# An antibody Fv against ribonuclease VapC

The target is ribonuclease VapC from Hyphomicrobiales, possibly a single domain of the protein. Its site is a largely helical surface mixing hydrophobic and charged side chains.

Target: MTVVDASVAIKWFVEEPNSDAAREVLLTGGFLSAPMHVMAEVARGLLRRRRAGDLSSEDAKTVLARLPAMVALAPMQDPAPLAFDIADRAHVTIYDAFYVALADRQDDVLITADRRLCEGIAATPWEGRIQHLLERASPRGSIQDK

Starting Fv: VH: QVQLVQSGAEVKKPGSSVKVSCKASGGSFKNLLISWVRQAPGQGLEWMGWILPSYGTANYAQKFQGRVIITADESSNTAYMELNSLKSEDTAVYYCAKYRFEYRGGVIIDFDFALDIWGQGTMVTVSS VL: DIVLTQTPLSLPVSLGDQASISCRSSQSLVENNGLTYLHWYLQKPGQSPKLLIYKISDRASGVPDRFSGSGSGTDFTLKISRVEAEDLGVYFCSQSDRSARTTFGAGTKLELK

Folding the sequences together gives this model.
């Protein structure tokens, strides 16, 4: 199972650097999840693209409607105490800490394209709960049907 | 519209290997997801695996794990399927096909995983 | 492994008949995202398969409206309201999971009586 953040999810829909690596996560990451606020973070990224003239308002709304079909949205309440502890002890925002907290609670790994987030979690007890998109092991040949 | 053109028919001996090519033309090879499917004479369709050519990641059906290698060469817009340790039971037509993604304005808005464009097929005959 | 069972394996018809082909899955095809990737293909003699219906009921481009798909969970149906000569061939149902791993039914041959 794999947790993803907005930096990965937006690349599934909108062509950006490393969109191919993000789509590989979509196909090989098993059950994908994210905290519910990923919706707001993807929306922010899409709005930036819309304002730059790279995306229509209608297409942005279509992506937001499709995102829950690609990733399971987890309630924020359960990871919140751990997210607070992570943000309190690491150089990351509370919003970013929710992704790491969800990964820890699910015994999963967060895949992110945000190097600053990876750096903020480095040298903490949660270092093993995060991996940069480009440092993911690939190719692995096949996903076994188990 | 993308077209998939496959290499010609092959006759092979048991124990050898075959490598079938699938060239994409008339569109971008980028962002394609290519499947390989075979069909023995008079039989149904059997999924072998897929490749994401722009990244090189492949995924195999359990039956073919260890015998099939699927690769891609992005510079030539070509995917390859290599089947090793051939047996007479591997006599079949081998198809490549692409999975459907729905685009709108350069944005993918749906992932259907249907195979919408198929190559013409490559007959591989394994006989002594 | 998901098994798709098609019935009948052979369906003799007269032109103008209605035809109905069943695809039954060994387990629910509803993915954890609520979608079902159940598709139908037609293979005419000597040709590659062609996509007819995707995601249960959506017709592929150029497919006449006499073709319709329906079903949910484990039971799916392809219907042809009025069979024409160009509809003869072998029909395959197929499923994919969210990782694009794919399986096929054994096929149903639609042929003249």
């Amino acid at each position: 199972m794999t947790v993803v953040d907005a930096s990965v999810a937006i690349k599934w829909f909108v062509e950006e650097p490393n969109s191919d690596a993000a789509r590989e996560v979509l196909l090989t990451g098993g059950f994908l999840s994210a905290p519910m606020h990923v919706m707001a973070e993807v929306a922010r990224g899409l709005l930036r693209r819309r304002r730059a003239g790279d995306l229509s308002s209608e297409d942005a709304k279509t992506v937001l409607a499709r995102l829950p079909a690609m990733v399971a949205l987890a309630p924020m309440q359960d990871p919140a105490p751990l997210a607070f502890d992570i943000a309190d002890r690491a150089h990351v925002t509370i919003y970013d800490a929710f992704y790491v907290a969800l990964a820890d609670r699910q015994d999963d790994v967060l895949i992110t394209a945000d190097r600053r987030l990876c750096e903020g979690i480095a040298a903490t007890p949660w270092e093993g709960r995060i991996q940069h998109l480009l440092e993911r092991a690939s190719p692995r040949g096949s996903i076994q049907d188990k | 519209q993308v077209q998939l053109v496959q290499s010609g028919a092959e006759v092979k001996k048991p124990g050898s290997s075959v490598k079938v090519s699938c060239k994409a033309s008339g569109g971008s090879f980028k962002n394609l997801l290519i499947s390989w499917v075979r069909q023995a004479p008079g039989q149904g369709l059997e999924w072998m695996g897929w490749i994401l050519p722009s990244y090189g990641t492949a995924n195999y059906a359990q039956k073919f794990q260890g015998r099939v290698i699927i690769t891609a060469d992005e510079s030539s817009n070509t995917a390859y399927m290599e089947l090793n340790s051939l047996k007479s039971e591997d006599t079949a037509v081998y198809y490549c096909a692409k999975y459907r993604f729905e685009y709108r304005g350069g944005v993918i808005i749906d992932f259907d995983f249907a195979l919408d464009i198929w190559g013409q097929g490559t007959m591989v005959t394994v006989s002594s | 492994d998901i098994v798709l069972t098609q019935t009948p394996l052979s369906l003799p018809v007269s032109l103008g008949d209605q035809a109905s082909i069943s695809c039954r899955s060994s387990q629910s095809l509803v993915e954890n995202n609520g979608l079902t990737y159940l598709h139908w293909y037609l293979q005419k003699p000597g040709q590659s398969p062609k996509l007819l219906i995707y995601k249960i009921s959506d017709r592929a481009s150029g497919v006449p409206d006499r073709f319709s798909g329906s079903g949910s969970g484990t039971d799916f149906t392809l219907k042809i309201s009025r069979v024409e000569a160009e509809d003869l061939g072998v029909y395959f149902c197929s499923q994919s999971d969210r990782s694009a791993r794919t399986t096929f039914g054994a096929g149903t041959k639609l042929e003249l009586k």

The structures are all models, so every effect on binding is a prediction rather than a measurement. Numbering is sequential along each chain. Binder residues are marked VH or VL, and unmarked residues belong to the target.

## The first and second CDRs

Introduced into the starting design, arginine in place of VH Leu33 produces a large predicted loss in binding. The CDR-H1 leucine rests against Leu27, while the variant yields no reliable pose. A long, charged side chain probably suits this hydrophobic contact poorly.

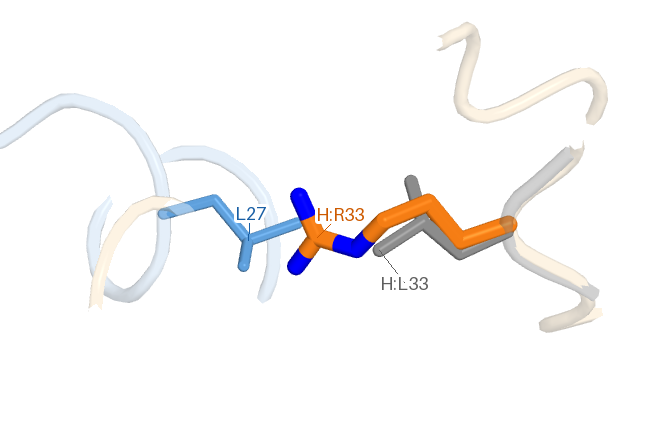
Arginine in place of VH Leu33, overlaid on the starting pose near Leu27, with the old side chain gray, the new one orange and the target blue. Dashes in these pictures mark polar contacts in a single prediction; only those that persist from model to model count as bonds in the text.

Next is valine in place of VL Asn33, and predicted affinity improves. The CDR-L1 asparagine lies against Ala69, whereas valine only grazes Pro68 and Ala69. Elsewhere, VH Asp110 gains a salt bridge with Arg66 and VH Phe111 meets Trp12, so the benefit may be indirect. This candidate becomes the current lead.

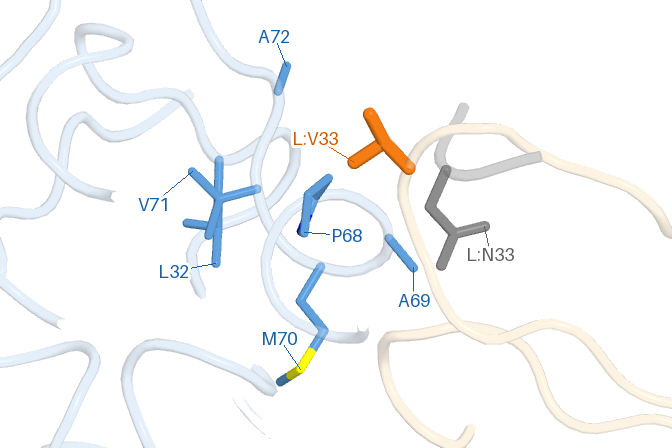
Valine in place of VL Asn33, with Leu32 and Pro68 through Ala72.

With phenylalanine in place of VH Leu52, predicted affinity rises. In CDR-H2, leucine contacts only Glu24, but the ring spans Asp20, Arg23, Glu24 and Leu27, plausibly covering the helix face more fully. VL Arg98 also gains packing and a backbone hydrogen bond at Leu26. The substitution is kept.

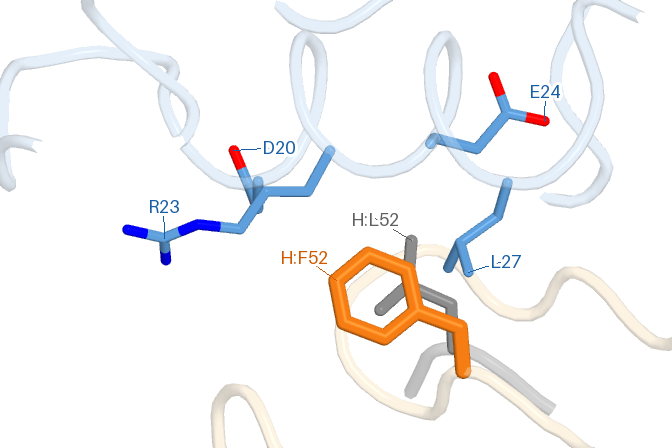
Phenylalanine in place of VH Leu52, with Asp20, Arg23, Glu24 and Leu27.

## CDR-H3 and CDR-L1

Introduced together, lysine in place of VH Arg104, glutamate in place of VH Asp110 and tyrosine in place of VL Gly34 weaken predicted binding. The lysine's salt bridge goes to Glu58 instead of Asp59, while the glutamate retains Arg66. Tyrosine trades glycine's backbone hydrogen bond with Ala69 for one to Leu32, plus contact with Phe31 and Met70. No single substitution can be blamed, and none is kept.

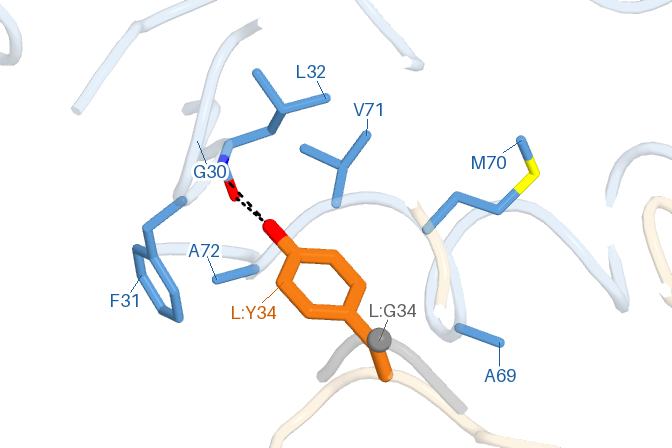
Tyrosine in place of VL Gly34, with Gly30 through Leu32 and Ala69 through Ala72.

The next candidate combines asparagine in place of VH Arg104, isoleucine in place of VH Val107 and asparagine in place of VL Val33. Predicted affinity drops sharply, and no dependable pose emerges. In the current lead, these positions respectively pair with Asp59, brush Phe13, Asp54 and Leu55, and contact Val71 and Ala72. Losing the charge pair may matter, but the effects cannot be separated.

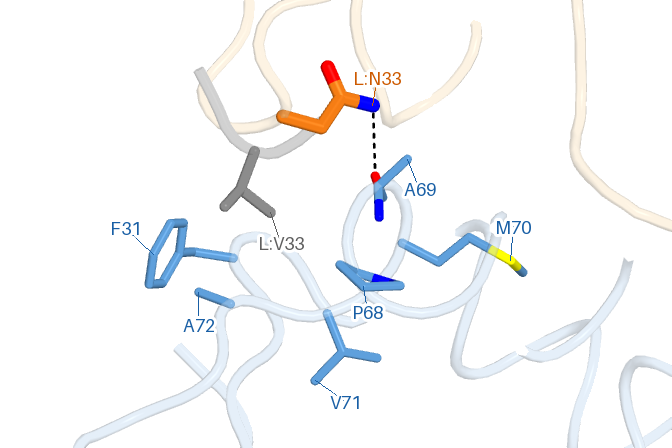
Asparagine in place of VL Val33, with Phe31 and Pro68 through Ala72.

With leucine in place of VH Ile108, predicted affinity falls. Both residues lie against Phe13 and share a backbone hydrogen bond with it, so the contacts leave the loss unexplained. Isoleucine stays.

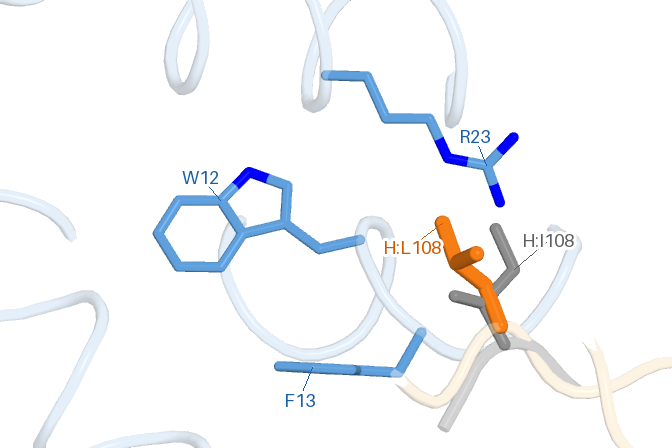
Leucine in place of VH Ile108, with Trp12, Phe13 and Arg23.

Introduced into the current lead, tryptophan in place of VH Phe111 lowers predicted binding. Phenylalanine sits among Trp12, Phe13, Leu26 and Met70. Tryptophan adds Arg23 and a hydrogen bond to the Trp12 backbone, but gives up Phe13 and a backbone hydrogen bond with Arg66. VL Gly34 also loses its bond to Ala69, suggesting that the bulkier ring disturbs the surrounding fit.

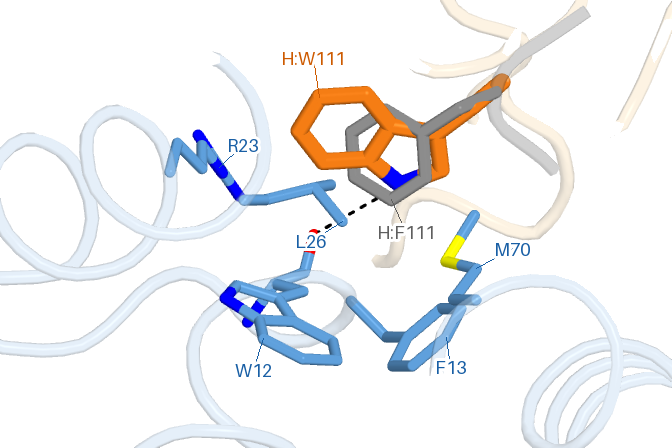
Tryptophan in place of VH Phe111, with Trp12, Phe13, Arg23, Leu26 and Met70.

Next is phenylalanine in place of VL Leu35, and predicted affinity is about the same. Contact with Ala69 gives way to a glancing touch on Arg66, so this position appears tolerant. The current lead keeps leucine.

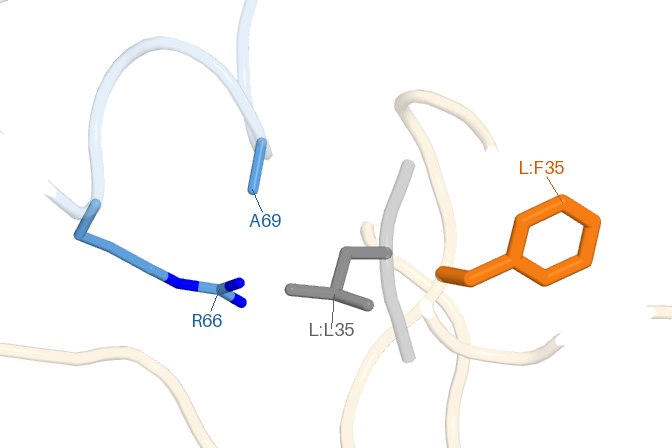
Phenylalanine in place of VL Leu35, with Arg66 and Ala69.

With lysine in place of VH Gly106, predicted affinity rises. Both residues only skim Phe13 and Glu15, although VH Lys30 regains a salt bridge with Glu15. Added positive charge near that glutamate, or a change in loop shape, might help, but direct contacts offer no explanation. Lysine joins the current lead.

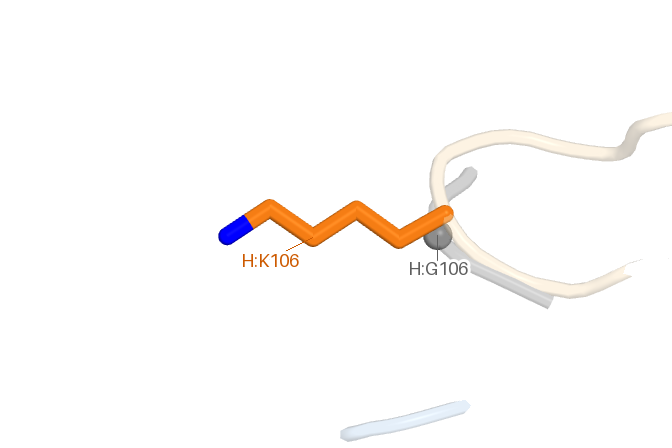
Lysine in place of VH Gly106, with no target residue near enough to draw.

Introduced together, leucine in place of VH Lys106, threonine in place of VH Ile109 and isoleucine in place of VL Ser99 produce a predicted loss in binding. Leucine no longer reaches Glu15. The smaller threonine keeps Thr62 but loses Asp59 and Val63. In CDR-L3, packing against Leu27 replaces serine's hydrogen bond to its backbone. Any of these could contribute, and all are dropped.

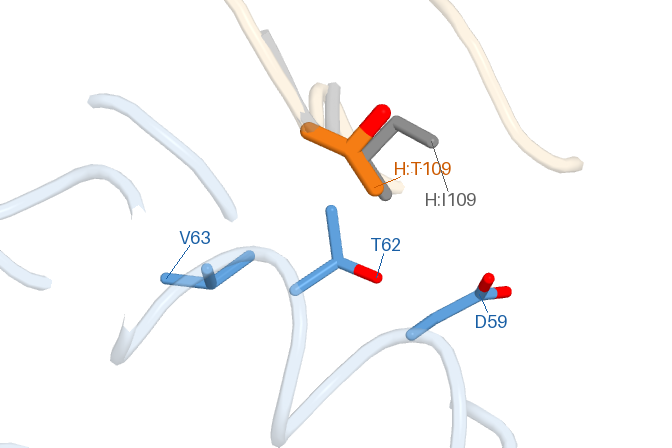
Threonine in place of VH Ile109, with Asp59, Thr62 and Val63.

## CDR-H2 and the other loops

Next is glutamate in place of VH Tyr55, and predicted affinity is essentially unchanged. Like tyrosine, it lies against Asp20, Ala21 and Glu24, despite bringing negative charge near two acids. VH Ser54 gains contact with Asp20, while VH Lys30 loses its Glu15 bridge. Retained packing may offset the repulsion. Tyrosine stays.

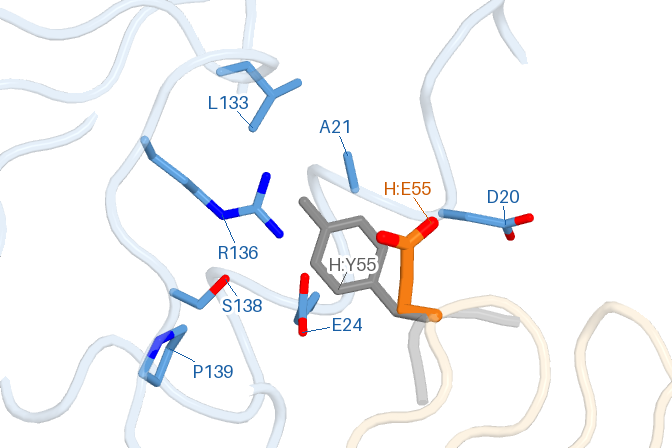
Glutamate in place of VH Tyr55, with Asp20, Ala21, Glu24 and nearby target residues.

With arginine in place of VL Tyr37, predicted affinity falls. Slight contact with Arg66 shifts to Ala69 and Met70, and VL Lys55 now sits near the like-charged Arg66. VH Ile109 loses Val63, and VL Arg98 loses Leu26. Extra positive charge may unsettle this region, and the candidate is set aside.

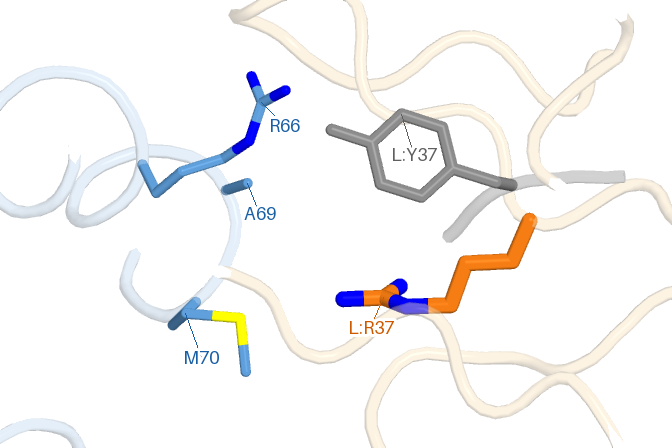
Arginine in place of VL Tyr37, with Arg66, Ala69 and Met70.

Introduced together, arginine in place of VH Tyr55, tyrosine in place of VH Phe111 and glycine in place of VL Ala100 produce a predicted gain in binding. Arginine preserves the packing and adds a salt bridge with Glu24, while VH Ser54 gains a hydrogen bond to Asp20. The new tyrosine loses Phe13 but keeps Trp12, Leu26 and Met70, and hydrogen bonds to Arg23 and the Trp12 backbone. Glycine gives up a faint contact with Leu27. The credit cannot be divided, and all three enter the current lead.

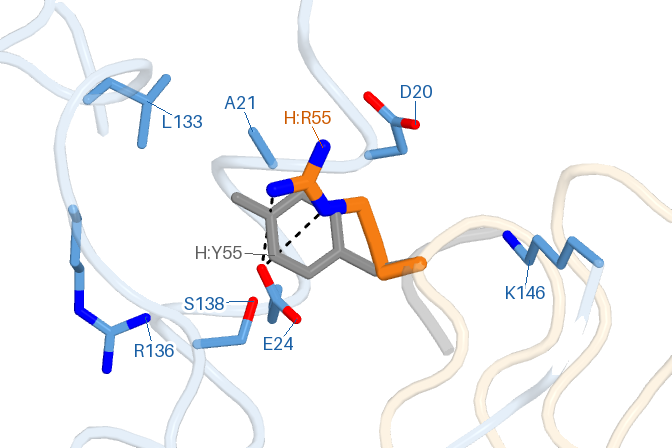
Arginine in place of VH Tyr55, with Asp20, Ala21, Glu24 and nearby target residues.

Next is arginine in place of VH Tyr111. Predicted affinity worsens greatly, with no trustworthy pose. The substitution removes a ring from among Trp12, Leu26 and Met70 and would put positive charge near Arg23, both likely penalties. Tyrosine remains.

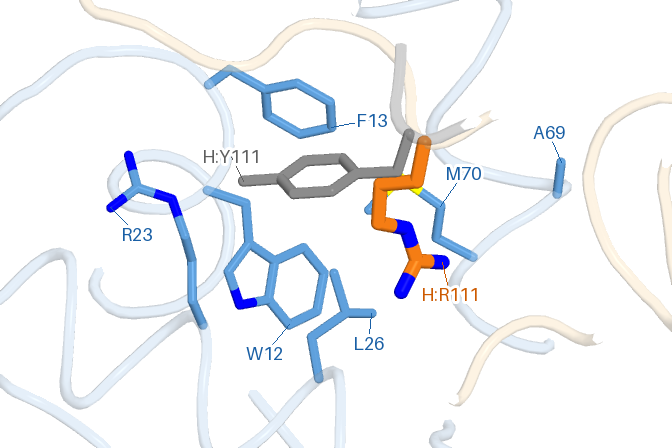
Arginine in place of VH Tyr111, overlaid on the earlier pose near Trp12, Arg23, Leu26 and Met70.

With valine in place of VH Arg55, predicted affinity falls. Valine still meets Asp20 and Glu24 but loses Ala21 and the salt bridge. Since glutamate is tolerated here in an earlier background, reach or shape may matter as well as charge. Arginine stays.

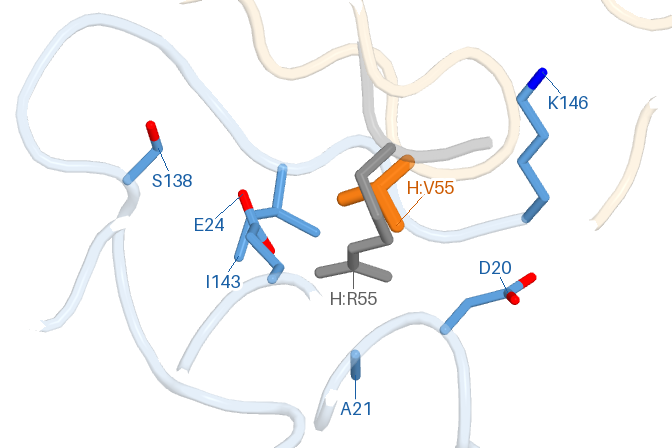
Valine in place of VH Arg55, with Asp20, Ala21, Glu24 and nearby target residues.

Introduced into the current lead, glycine in place of VH Ala58 leaves predicted binding about level. Light contact with Gly141 and Ser142 shifts to Ser142 and Ile143, and VH Asn31 loses its hydrogen bond to Arg23. The methyl group seems to contribute little, but the current lead stands.

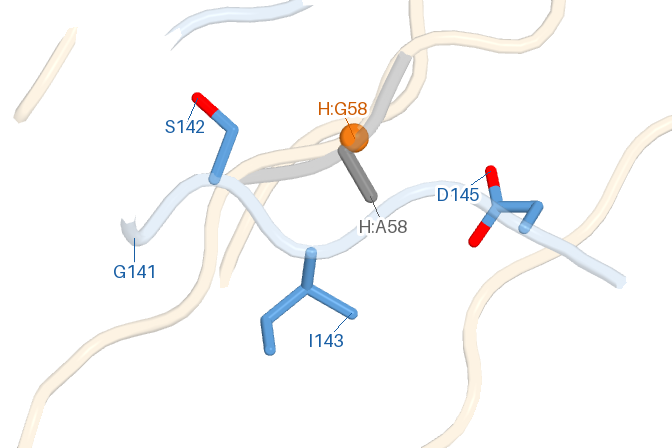
Glycine in place of VH Ala58, with Gly141, Ser142, Ile143 and Asp145.

Next is isoleucine in place of VH Arg55, and predicted affinity drops steeply. Like valine, it retains Asp20 and Glu24 but loses Ala21 and the salt bridge. Branching close to the backbone may fit poorly here, though the contacts do not explain why isoleucine fares worse. It is not kept.

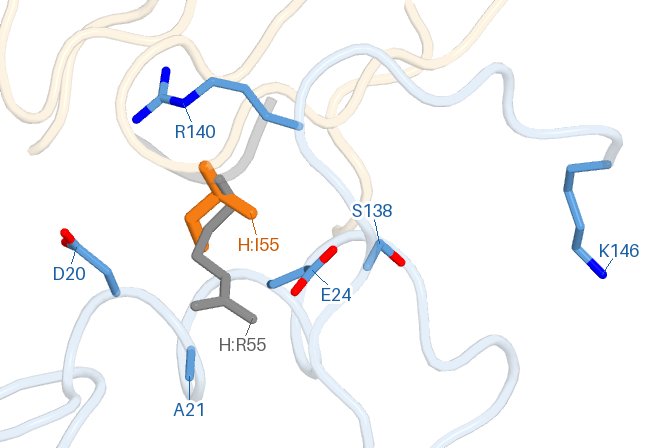
Isoleucine in place of VH Arg55, with Asp20, Ala21, Glu24 and nearby target residues.

## The whole interface

The best design carries VH Phe52, Arg55, Lys106 and Tyr111, with VL Val33 and Gly100. It is predicted to bind far better than the starting Fv, and its interface is modeled with confidence.

Final Fv: VH: QVQLVQSGAEVKKPGSSVKVSCKASGGSFKNLLISWVRQAPGQGLEWMGWIFPSRGTANYAQKFQGRVIITADESSNTAYMELNSLKSEDTAVYYCAKYRFEYRGKVIIDYDFALDIWGQGTMVTVSS VL: DIVLTQTPLSLPVSLGDQASISCRSSQSLVENVGLTYLHWYLQKPGQSPKLLIYKISDRASGVPDRFSGSGSGTDFTLKISRVEAEDLGVYFCSQSDRSGRTTFGAGTKLELK

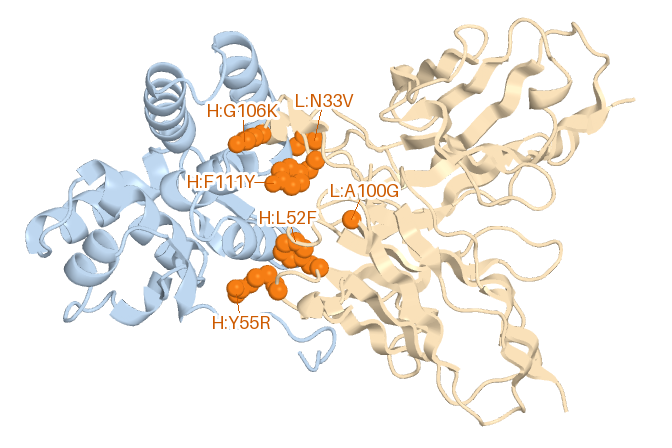
The final complex, with the target pale blue, the binder pale orange and side chains that differ from the start as orange spheres.

The predictions favor hydrophobic cover for Leu27, supplied by VH Leu33, Trp50, Phe52 and Phe113. They favor a single aromatic ring at VH 111, against Trp12, Leu26 and Met70, and a long side chain at VH 55 that reaches Ala21. The best design uses tyrosine and arginine there, adding polar bonds to Arg23 and Glu24. It also retains VH Ile108 at Phe13, VH Ile109 at Thr62, and the charge pairs of VH Arg104 with Asp59 and VH Asp110 with Arg66, though only the first is tested alone. VL Val33 and VH Lys106 seem to help indirectly.

The models argue against arginine at VH 33, VH 111 or VL 37, tryptophan at VH 111, leucine at VH 108, and valine or isoleucine at VH 55.